Side-chain replacements in a nanobody against a Fusarium BTB domain-containing protein

The starting design is a 120-residue nanobody, modelled against a mostly helical face of a BTB domain-containing protein from Fusarium. All structures and binding effects described here are computed, not measured.

Target sequence: MQKAQKAGQFTDFALLCKGKKIPVHEIIICAQSKVFNAACTSDFKVTRSGVYDLREYPLELVEMMADYFYVGHYDNPIRVASKLSLSMHSSMLALADKYDIQGLIRQAIDLYIRRLKHKKATKRLID

Starting design: DVQLVESGGGLVQPGGSLRLSCAASGDTFSFNAMGWYRQAPGKQRELVATITSFGNTFYADSVKGRFTISRDNAKNTVYLQMNSLRPEDTAVYYCNALRYKGPRSVPDYWGQGTLVTVSS

Folding the sequences together gives this model.
């Protein structure tokens, strides 16, 4: 499904962030978020426009959320190599909480705790 | 700045109950999540419970069904109701708060801890 998403194939919805439209599939997004589900159903302005505006968030964070929806995790090798910080996991927690994405909330908490333990171990070694 | 102050720890018999409180002071109660962690002697700090600003809760498997986390936004306070306490729940319990203010800054706020001892 992510290949079709990135190619824009059969997409029927989009996330808007910092002027970029990220094409998505309603069935993938709305099955995982009660908030997006409400927006995807009839009679909302978002449904008529086909776009959900996430402009208050950094583009990278919205792209990571999209990765989660399609592949089940946002902590991929490229972003891990870019040193996902405690702040990135906390920011993902805030995004997931606002949009009621239960699996993403749990993942963000788990990754935050893992990163926290790693930072404490690193501090002791640097002593 | 933000200060977190825990209270409610103490000595309790197995099967007993305690209610921990964590009051946040300083610049607003705008945390994305607040929670409780615990650390037993010689062990790593572990998650006990988390509550998000929208009311989503998460518990460690070891406390699920016995502990309840709650939040009073008017008092800037998070609570941990601990029921059916066991000797393995003995630890220092720490309050933690996460604030989202943008991608560059995540203040990692921790309280001083409150000791809970479960002993017959």
């Amino acid at each position: 499904m992510q290949k079709a998403q990135k190619a824009g194939q059969f997409t029927d919805f989009a996330l808007l962030c910092k002027g970029k439209k990220i094409p998505v599939h309603e069935i993938i997004i709305c099955a995982q978020s009660k908030v997006f589900n409400a927006a995807c159903t009839s009679d909302f302005k978002v449904t008529r426009s086909g776009v959900y505006d996430l402009r208050e968030y950094p583009l990278e964070l919205v792209e990571m959320m999209a990765d989660y929806f399609y592949v089940g995790h946002y902590d991929n090798p490229i972003r891990v190599a870019s040193k996902l910080s405690l702040s990135m996991h906390s920011s993902m927690l805030a995004l997931a909480d606002k949009y009621d994405i239960q699996g993403l909330i749990r993942q963000a908490i788990d990754l935050y705790i893992r990163r926290l333990k790693h930072k404490k171990a690193t501090k002791r070694l640097i002593d | 700045d933000v200060q977190l102050v825990e209270s409610g720890g103490g000595l309790v018999q197995p099967g007993g109950s305690l209610r921990l409180s964590c009051a946040a002071s300083g610049d607003t109660f705008s945390f994305n999540a607040m929670g409780w962690y615990r650390q037993a002697p010689g062990k790593q700090r572990e998650l006990v419970a988390t509550i998000t600003s929208f009311g989503n809760t998460f518990y460690a498997d070891s406390v699920k069904g016995r502990f309840t986390i709650s939040r009073d936004n008017a008092k800037n306070t998070v609570y941990l109701q601990m029921n059916s306490l066991r000797p393995e729940d003995t630890a220092v319990y720490y309050c933690n708060a996460l604030r989202y203010k943008g991608p560059r800054s995540v203040p990692d706020y921790w309280g001083q801890g409150t000791l809970v001892t479960v002993s017959s």

Numbering is sequential along each chain and follows no antibody scheme. The binder's CDR2 surrounds target D97: T52, S53 and N56 hydrogen-bond to it, and F54 rests against it. Binder F58 covers target I105, R106 and I109, while binder N32 and Y100 meet target A94. In CDR3, D108 hydrogen-bonds to target Y112, and framework residues L47 and W110 reach target I113 and L116, respectively. Each step makes replacements in the current lead, the best binder so far.

1. Q: What does T52Y+R99S do to the starting design? A: It ranks worse, and the starting design remains the current lead. Binder T52 hydrogen-bonds to and sits against target D97, whereas binder R99 has no stable partner. The variant cannot be placed reliably, so its contacts are unknown. A tyrosine ring may fit poorly where the compact threonine sits.

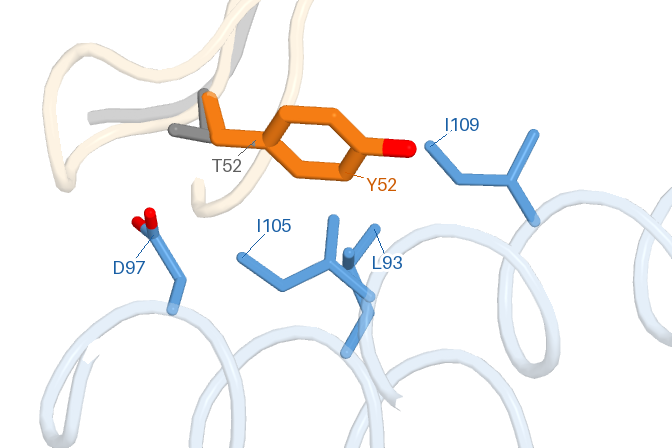
T52Y laid onto the earlier pose, with the old side chain gray, the new one orange, and target L93, D97, I105 and I109 blue. Dashes in these pictures mark polar contacts in a single prediction; the text goes by what most predictions agree on, which may be fewer bonds.

2. Q: How does F54Y+D108G fare? A: Predicted affinity increases greatly, and both replacements are kept. Binder Y54 stays against target D97, reaches target D100 and hydrogen-bonds to the backbone of target K98. Binder G108 gives up the bond to target Y112. The pose shifts, loosening binder T52's packing, while binder N32, Y37 and Q44 gain contacts with target D97, L116 and K117, respectively. The added hydroxyl may suit this polar patch, and glycine may allow closer seating, but their effects cannot be separated.

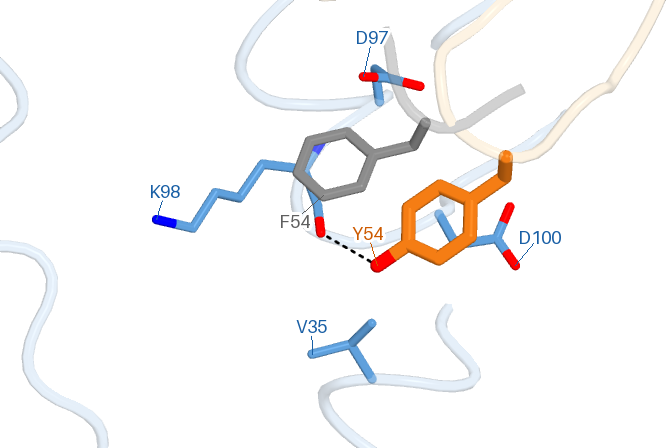
F54Y beside target V35, D97, K98 and D100.

3. Q: What follows from L98I+G102S? A: The pair is predicted to be beneficial and joins the current lead. Binder I98 touches target S90, L93 and Y112, as leucine does. Binder S102 adds a hydrogen bond to target Y112 where glycine has no lasting contact. That bond, or a better fit from isoleucine's branching, could account for the gain.

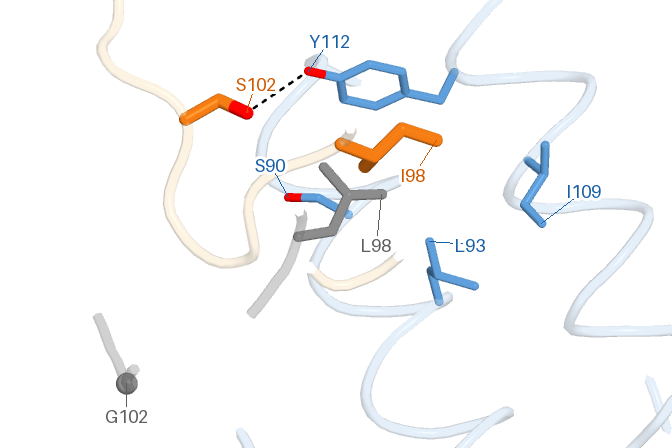
L98I+G102S with target S90, L93, I109 and Y112.

4. Q: How does S105N+G108A compare? A: It is far inferior by the score and is dropped. Binder position 105 stays unengaged, and A108 only grazes target Y112 and L116. However, the pose moves, and binder I98 comes away from target S90 and L93. Even a methyl group at 108 may disturb how CDR3 settles.

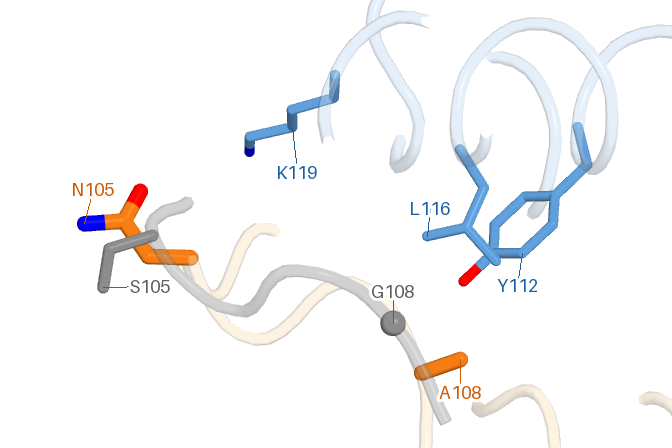
S105N+G108A with target Y112, L116 and K119.

5. Q: What is the effect of N32I+S53H? A: It is predicted to be neutral, so the current lead stands. Binder I32 trades a hydrogen bond to the backbone of target S90 for packing there. Binder H53 keeps its backbone bond to target D97 but lacks serine's side-chain bond. In the shifted pose, binder F58 gains target Q102 and binder I98 loses target S90, so gains and losses may cancel.

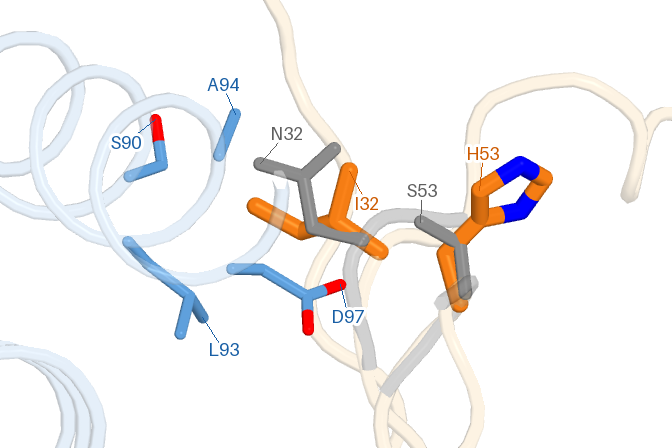
N32I+S53H with target S90, L93, A94 and D97.

6. Q: Where does R99L+P103T+S105N rank? A: It ranks about level with the current lead and is not kept. As the pose shifts, binder N32 and the backbone of L99 gain hydrogen bonds to target S90, perhaps offset by binder S53 losing its side-chain bond to target D97. Binder positions 103 and 105 have no regular partner before or after.

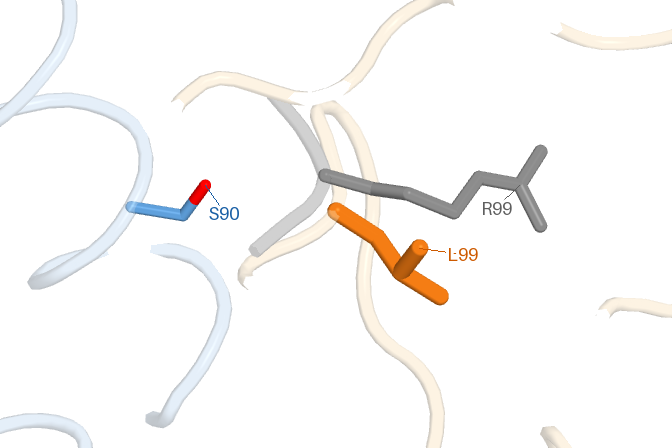
R99L next to target S90.

7. Q: What happens with S53N+Y109E? A: The pair is predicted to be tolerated, without a gain, and is set aside. Binder N53 retains only the backbone bond to target D97, again suggesting that serine's hydroxyl is dispensable. Binder position 109 remains unengaged. The altered pose adds a bond from binder N32 to target S90 but separates binder W110 from target L116.

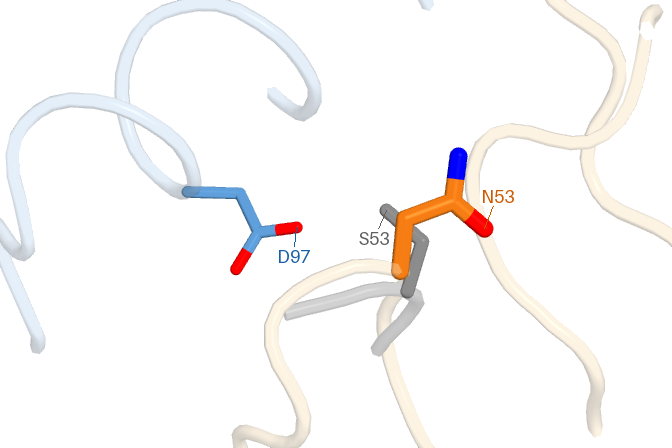
S53N next to target D97.

8. Q: What does T52N+N96A do? A: It is predicted to be severely damaging and is discarded. In the current lead, binder T52 both bonds to and presses against target D97, while binder N96 merely brushes target I113 and L116. No dependable pose emerges. Asparagine can also donate hydrogen bonds, so if position 52 is responsible, polarity alone is insufficient.

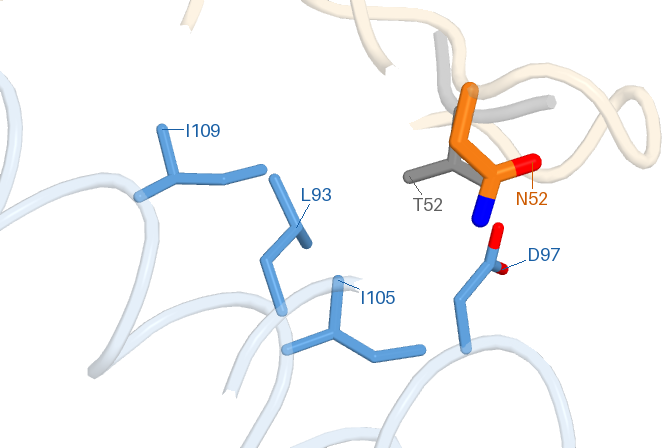
T52N laid onto the earlier pose, among target L93, D97, I105 and I109.

9. Q: How does T52S+S102L+P107M fare? A: Predicted affinity decreases sharply, leaving the current lead in place. Serine keeps binder T52's hydroxyl but lacks its methyl group, leucine cannot make binder S102's side-chain bond to target Y112, and methionine removes a rigid proline near target L116 and K123. With the variant's placement uncertain, any of these could matter.

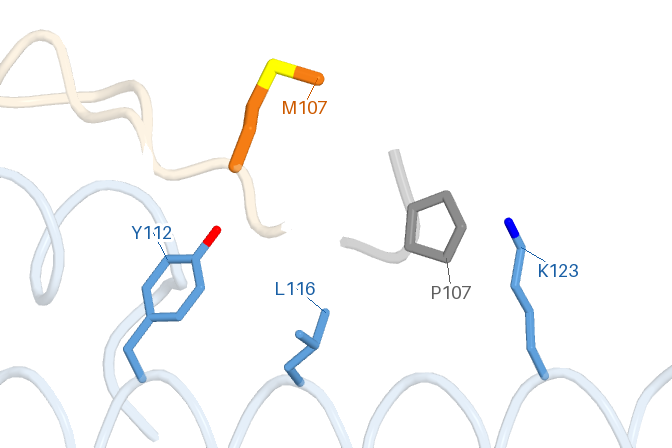
P107M laid onto the earlier pose, near target Y112, L116 and K123.

10. Q: What comes of S30T+P103T+S105N? A: The set is predicted to be neutral and is not carried forward. None of these positions consistently touches the target before or after, although binder P107 gains contact with target R124. Tolerance of S105N here and in step 6 points to G108A as the likelier problem in step 4.

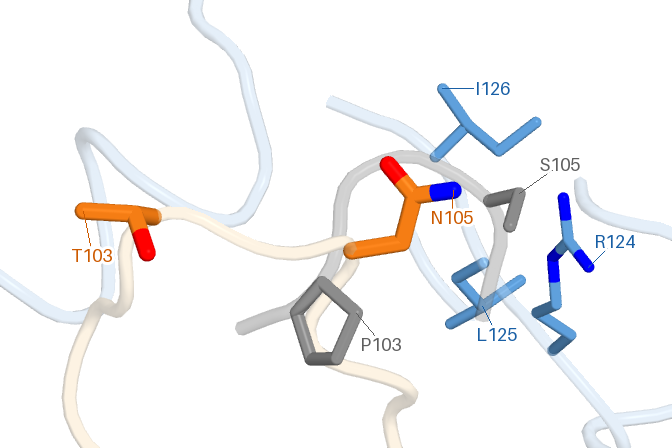
P103T+S105N with the old binder laid onto the new pose, near target R124, L125 and I126.

11. Q: Where does N32R+F58L rank? A: It ranks far worse and is rejected. Binder N32 bonds to the backbone of target S90 and lies against target L93 and A94, while binder F58 covers target I105 and R106. The variant has no trustworthy pose. Arginine may be too long for a site that accepts asparagine or isoleucine, or leucine may cover the helix less well than a ring.

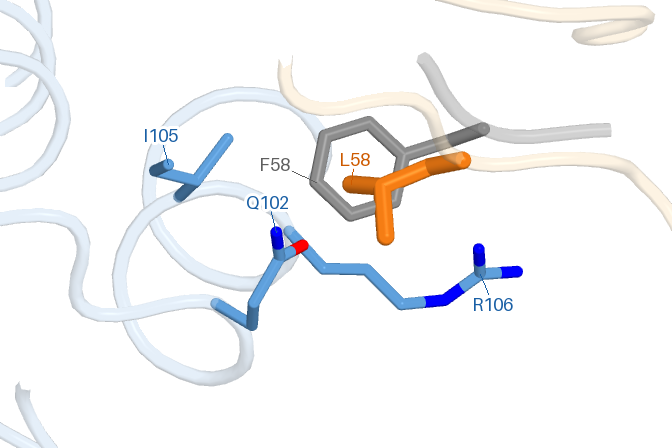
F58L with target Q102, I105 and R106.

12. Q: What is the effect of Y54F+I98L? A: Restoring these starting residues is predicted to be strongly deleterious, so Y54 and I98 stay. Binder F54 makes the same contacts with target D97 and K98 as Y54 does in the current lead. In the shifted pose, binder L98 keeps target Y112 but loses target S90 and L93. Leucine reaches all three before step 3, so its fit seems to depend on context, and the missing tyrosine hydroxyl may also contribute.

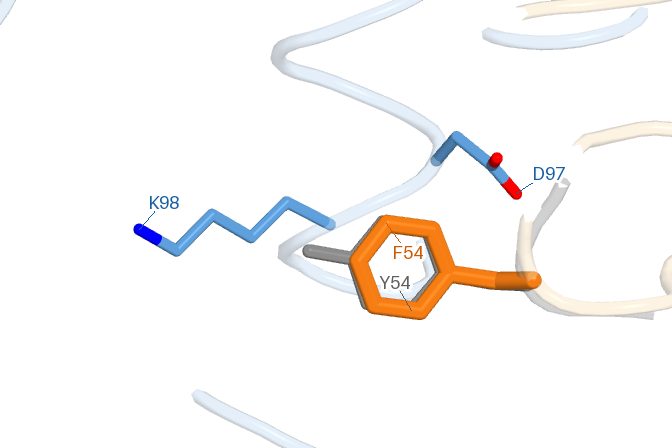
Y54F beside target D97 and K98.

13. Q: How does T52V+N96D+Y100I compare? A: By the score it is far inferior, and the current lead holds. Valine mimics binder T52's shape without a hydroxyl for target D97. Aspartate brings charge near nonpolar target I113 and L116, and isoleucine removes the ring lying on target S91 and A94. Each is a plausible cost, but there is no reliable pose to distinguish them.

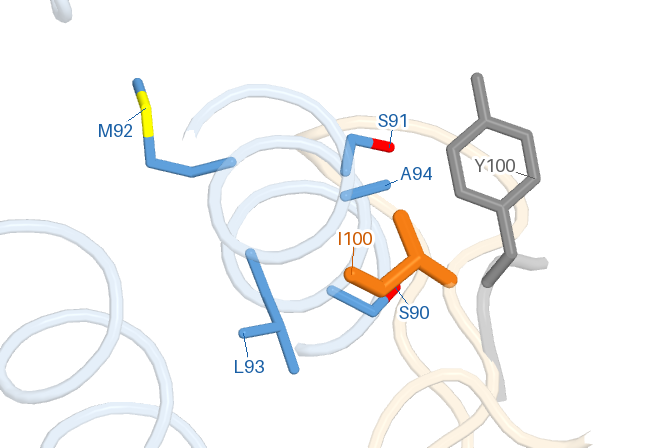
Y100I laid onto the earlier pose, beside target S90, S91, M92, L93 and A94.

14. Q: What happens with V106W+G108V? A: Predicted affinity decreases steeply, and neither replacement is kept. Binder V106 and G108 only skim target L86 and L116, respectively, and the variant finds no convincing placement. Light contact need not mean spare room: the added bulk may crowd the interface or reshape CDR3.

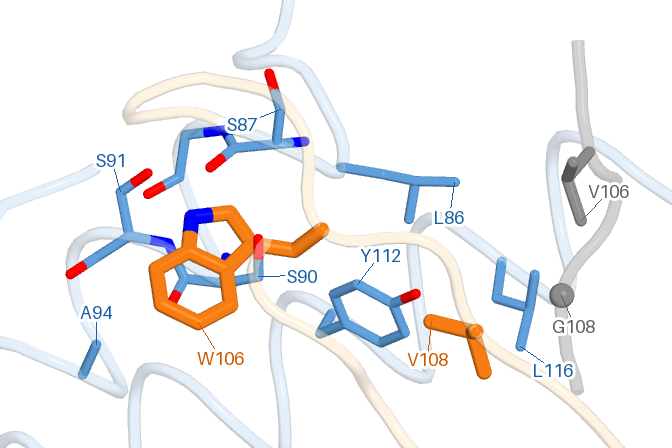
V106W+G108V laid onto the earlier pose, with target residues including L86, S90, Y112 and L116.

15. Q: What does Y100F+G108R do? A: The pair is predicted to be highly damaging and is dropped. Phenylalanine removes the hydroxyl from the ring beside target S91 and A94, while arginine introduces a long, charged chain near target L116. The new contacts cannot be established. The result fits a preference for glycine at binder position 108, though Y100F may share the cost.

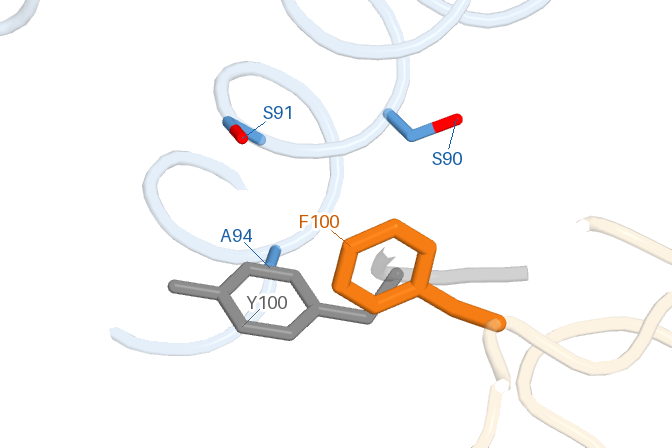
Y100F with target S90, S91 and A94.

16. Q: How does F29V+R99L+P103T fare? A: It ranks better and becomes the current lead. Binder N32 and the backbone of L99 gain hydrogen bonds to target S90, and the backbone of binder G108 gains one to target Y112. Binder S53 loses its side-chain bond to target D97. The G108 bond, not gained in step 6, may explain the difference. Binder positions 29 and 103 remain unengaged, so contacts do not reveal their role.

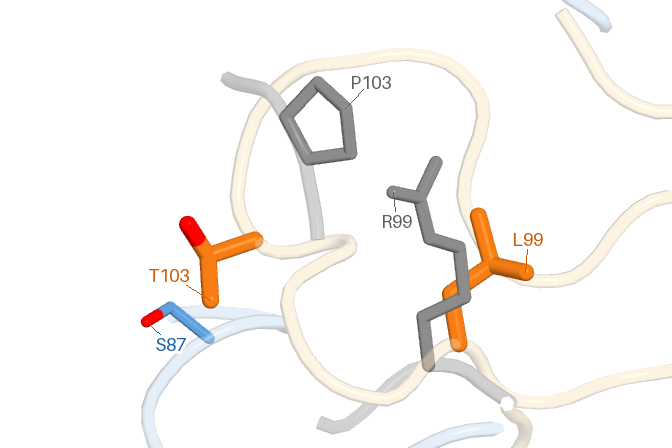
R99L+P103T with target S87.

The best design comes from step 16 and ranks far better than the start, with a confidently predicted interface. It carries F29V+F54Y+L98I+R99L+G102S+P103T+D108G.

Final design: DVQLVESGGGLVQPGGSLRLSCAASGDTVSFNAMGWYRQAPGKQRELVATITSYGNTFYADSVKGRFTISRDNAKNTVYLQMNSLRPEDTAVYYCNAILYKSTRSVPGYWGQGTLVTVSS

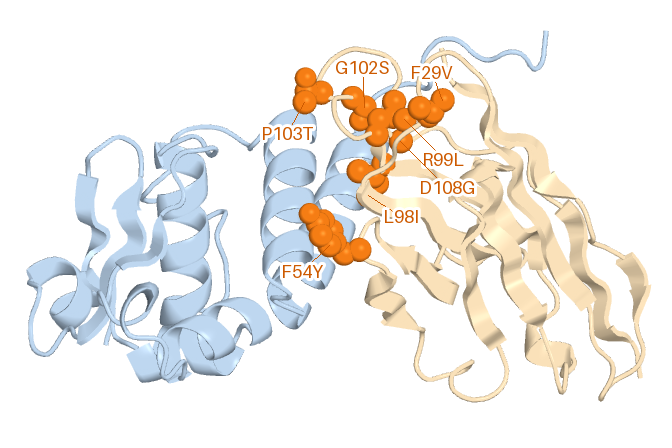
The whole final complex, with the target pale blue, the binder pale orange and side chains that differ from the start as orange spheres.

Against this target, the predictions favor a polar CDR2 cluster around target D97, built from binder T52, N56 and the backbones of S53 and Y54. Position 52 appears to need threonine's combination of hydroxyl and compact branching, whereas 53 tolerates other polar residues. Tyrosine at 54 accompanies the best designs, lying against target D97 and K98.

Along the helices, the predictions favor nonpolar cover: binder F58 on target I105 and R106, binder I98 among target L93, I109 and Y112, and framework Y37 and W110 by target I113. Binder N32 and the backbone at 99 hydrogen-bond to target S90, and glycine at 108 offers its backbone to target Y112.

The predictions disfavor replacing binder T52 or adding a side chain at 108, and suggest caution with arginine at 32 or replacements of F58, N96 and Y100. Because every step combines replacements, these single-position preferences remain inferences.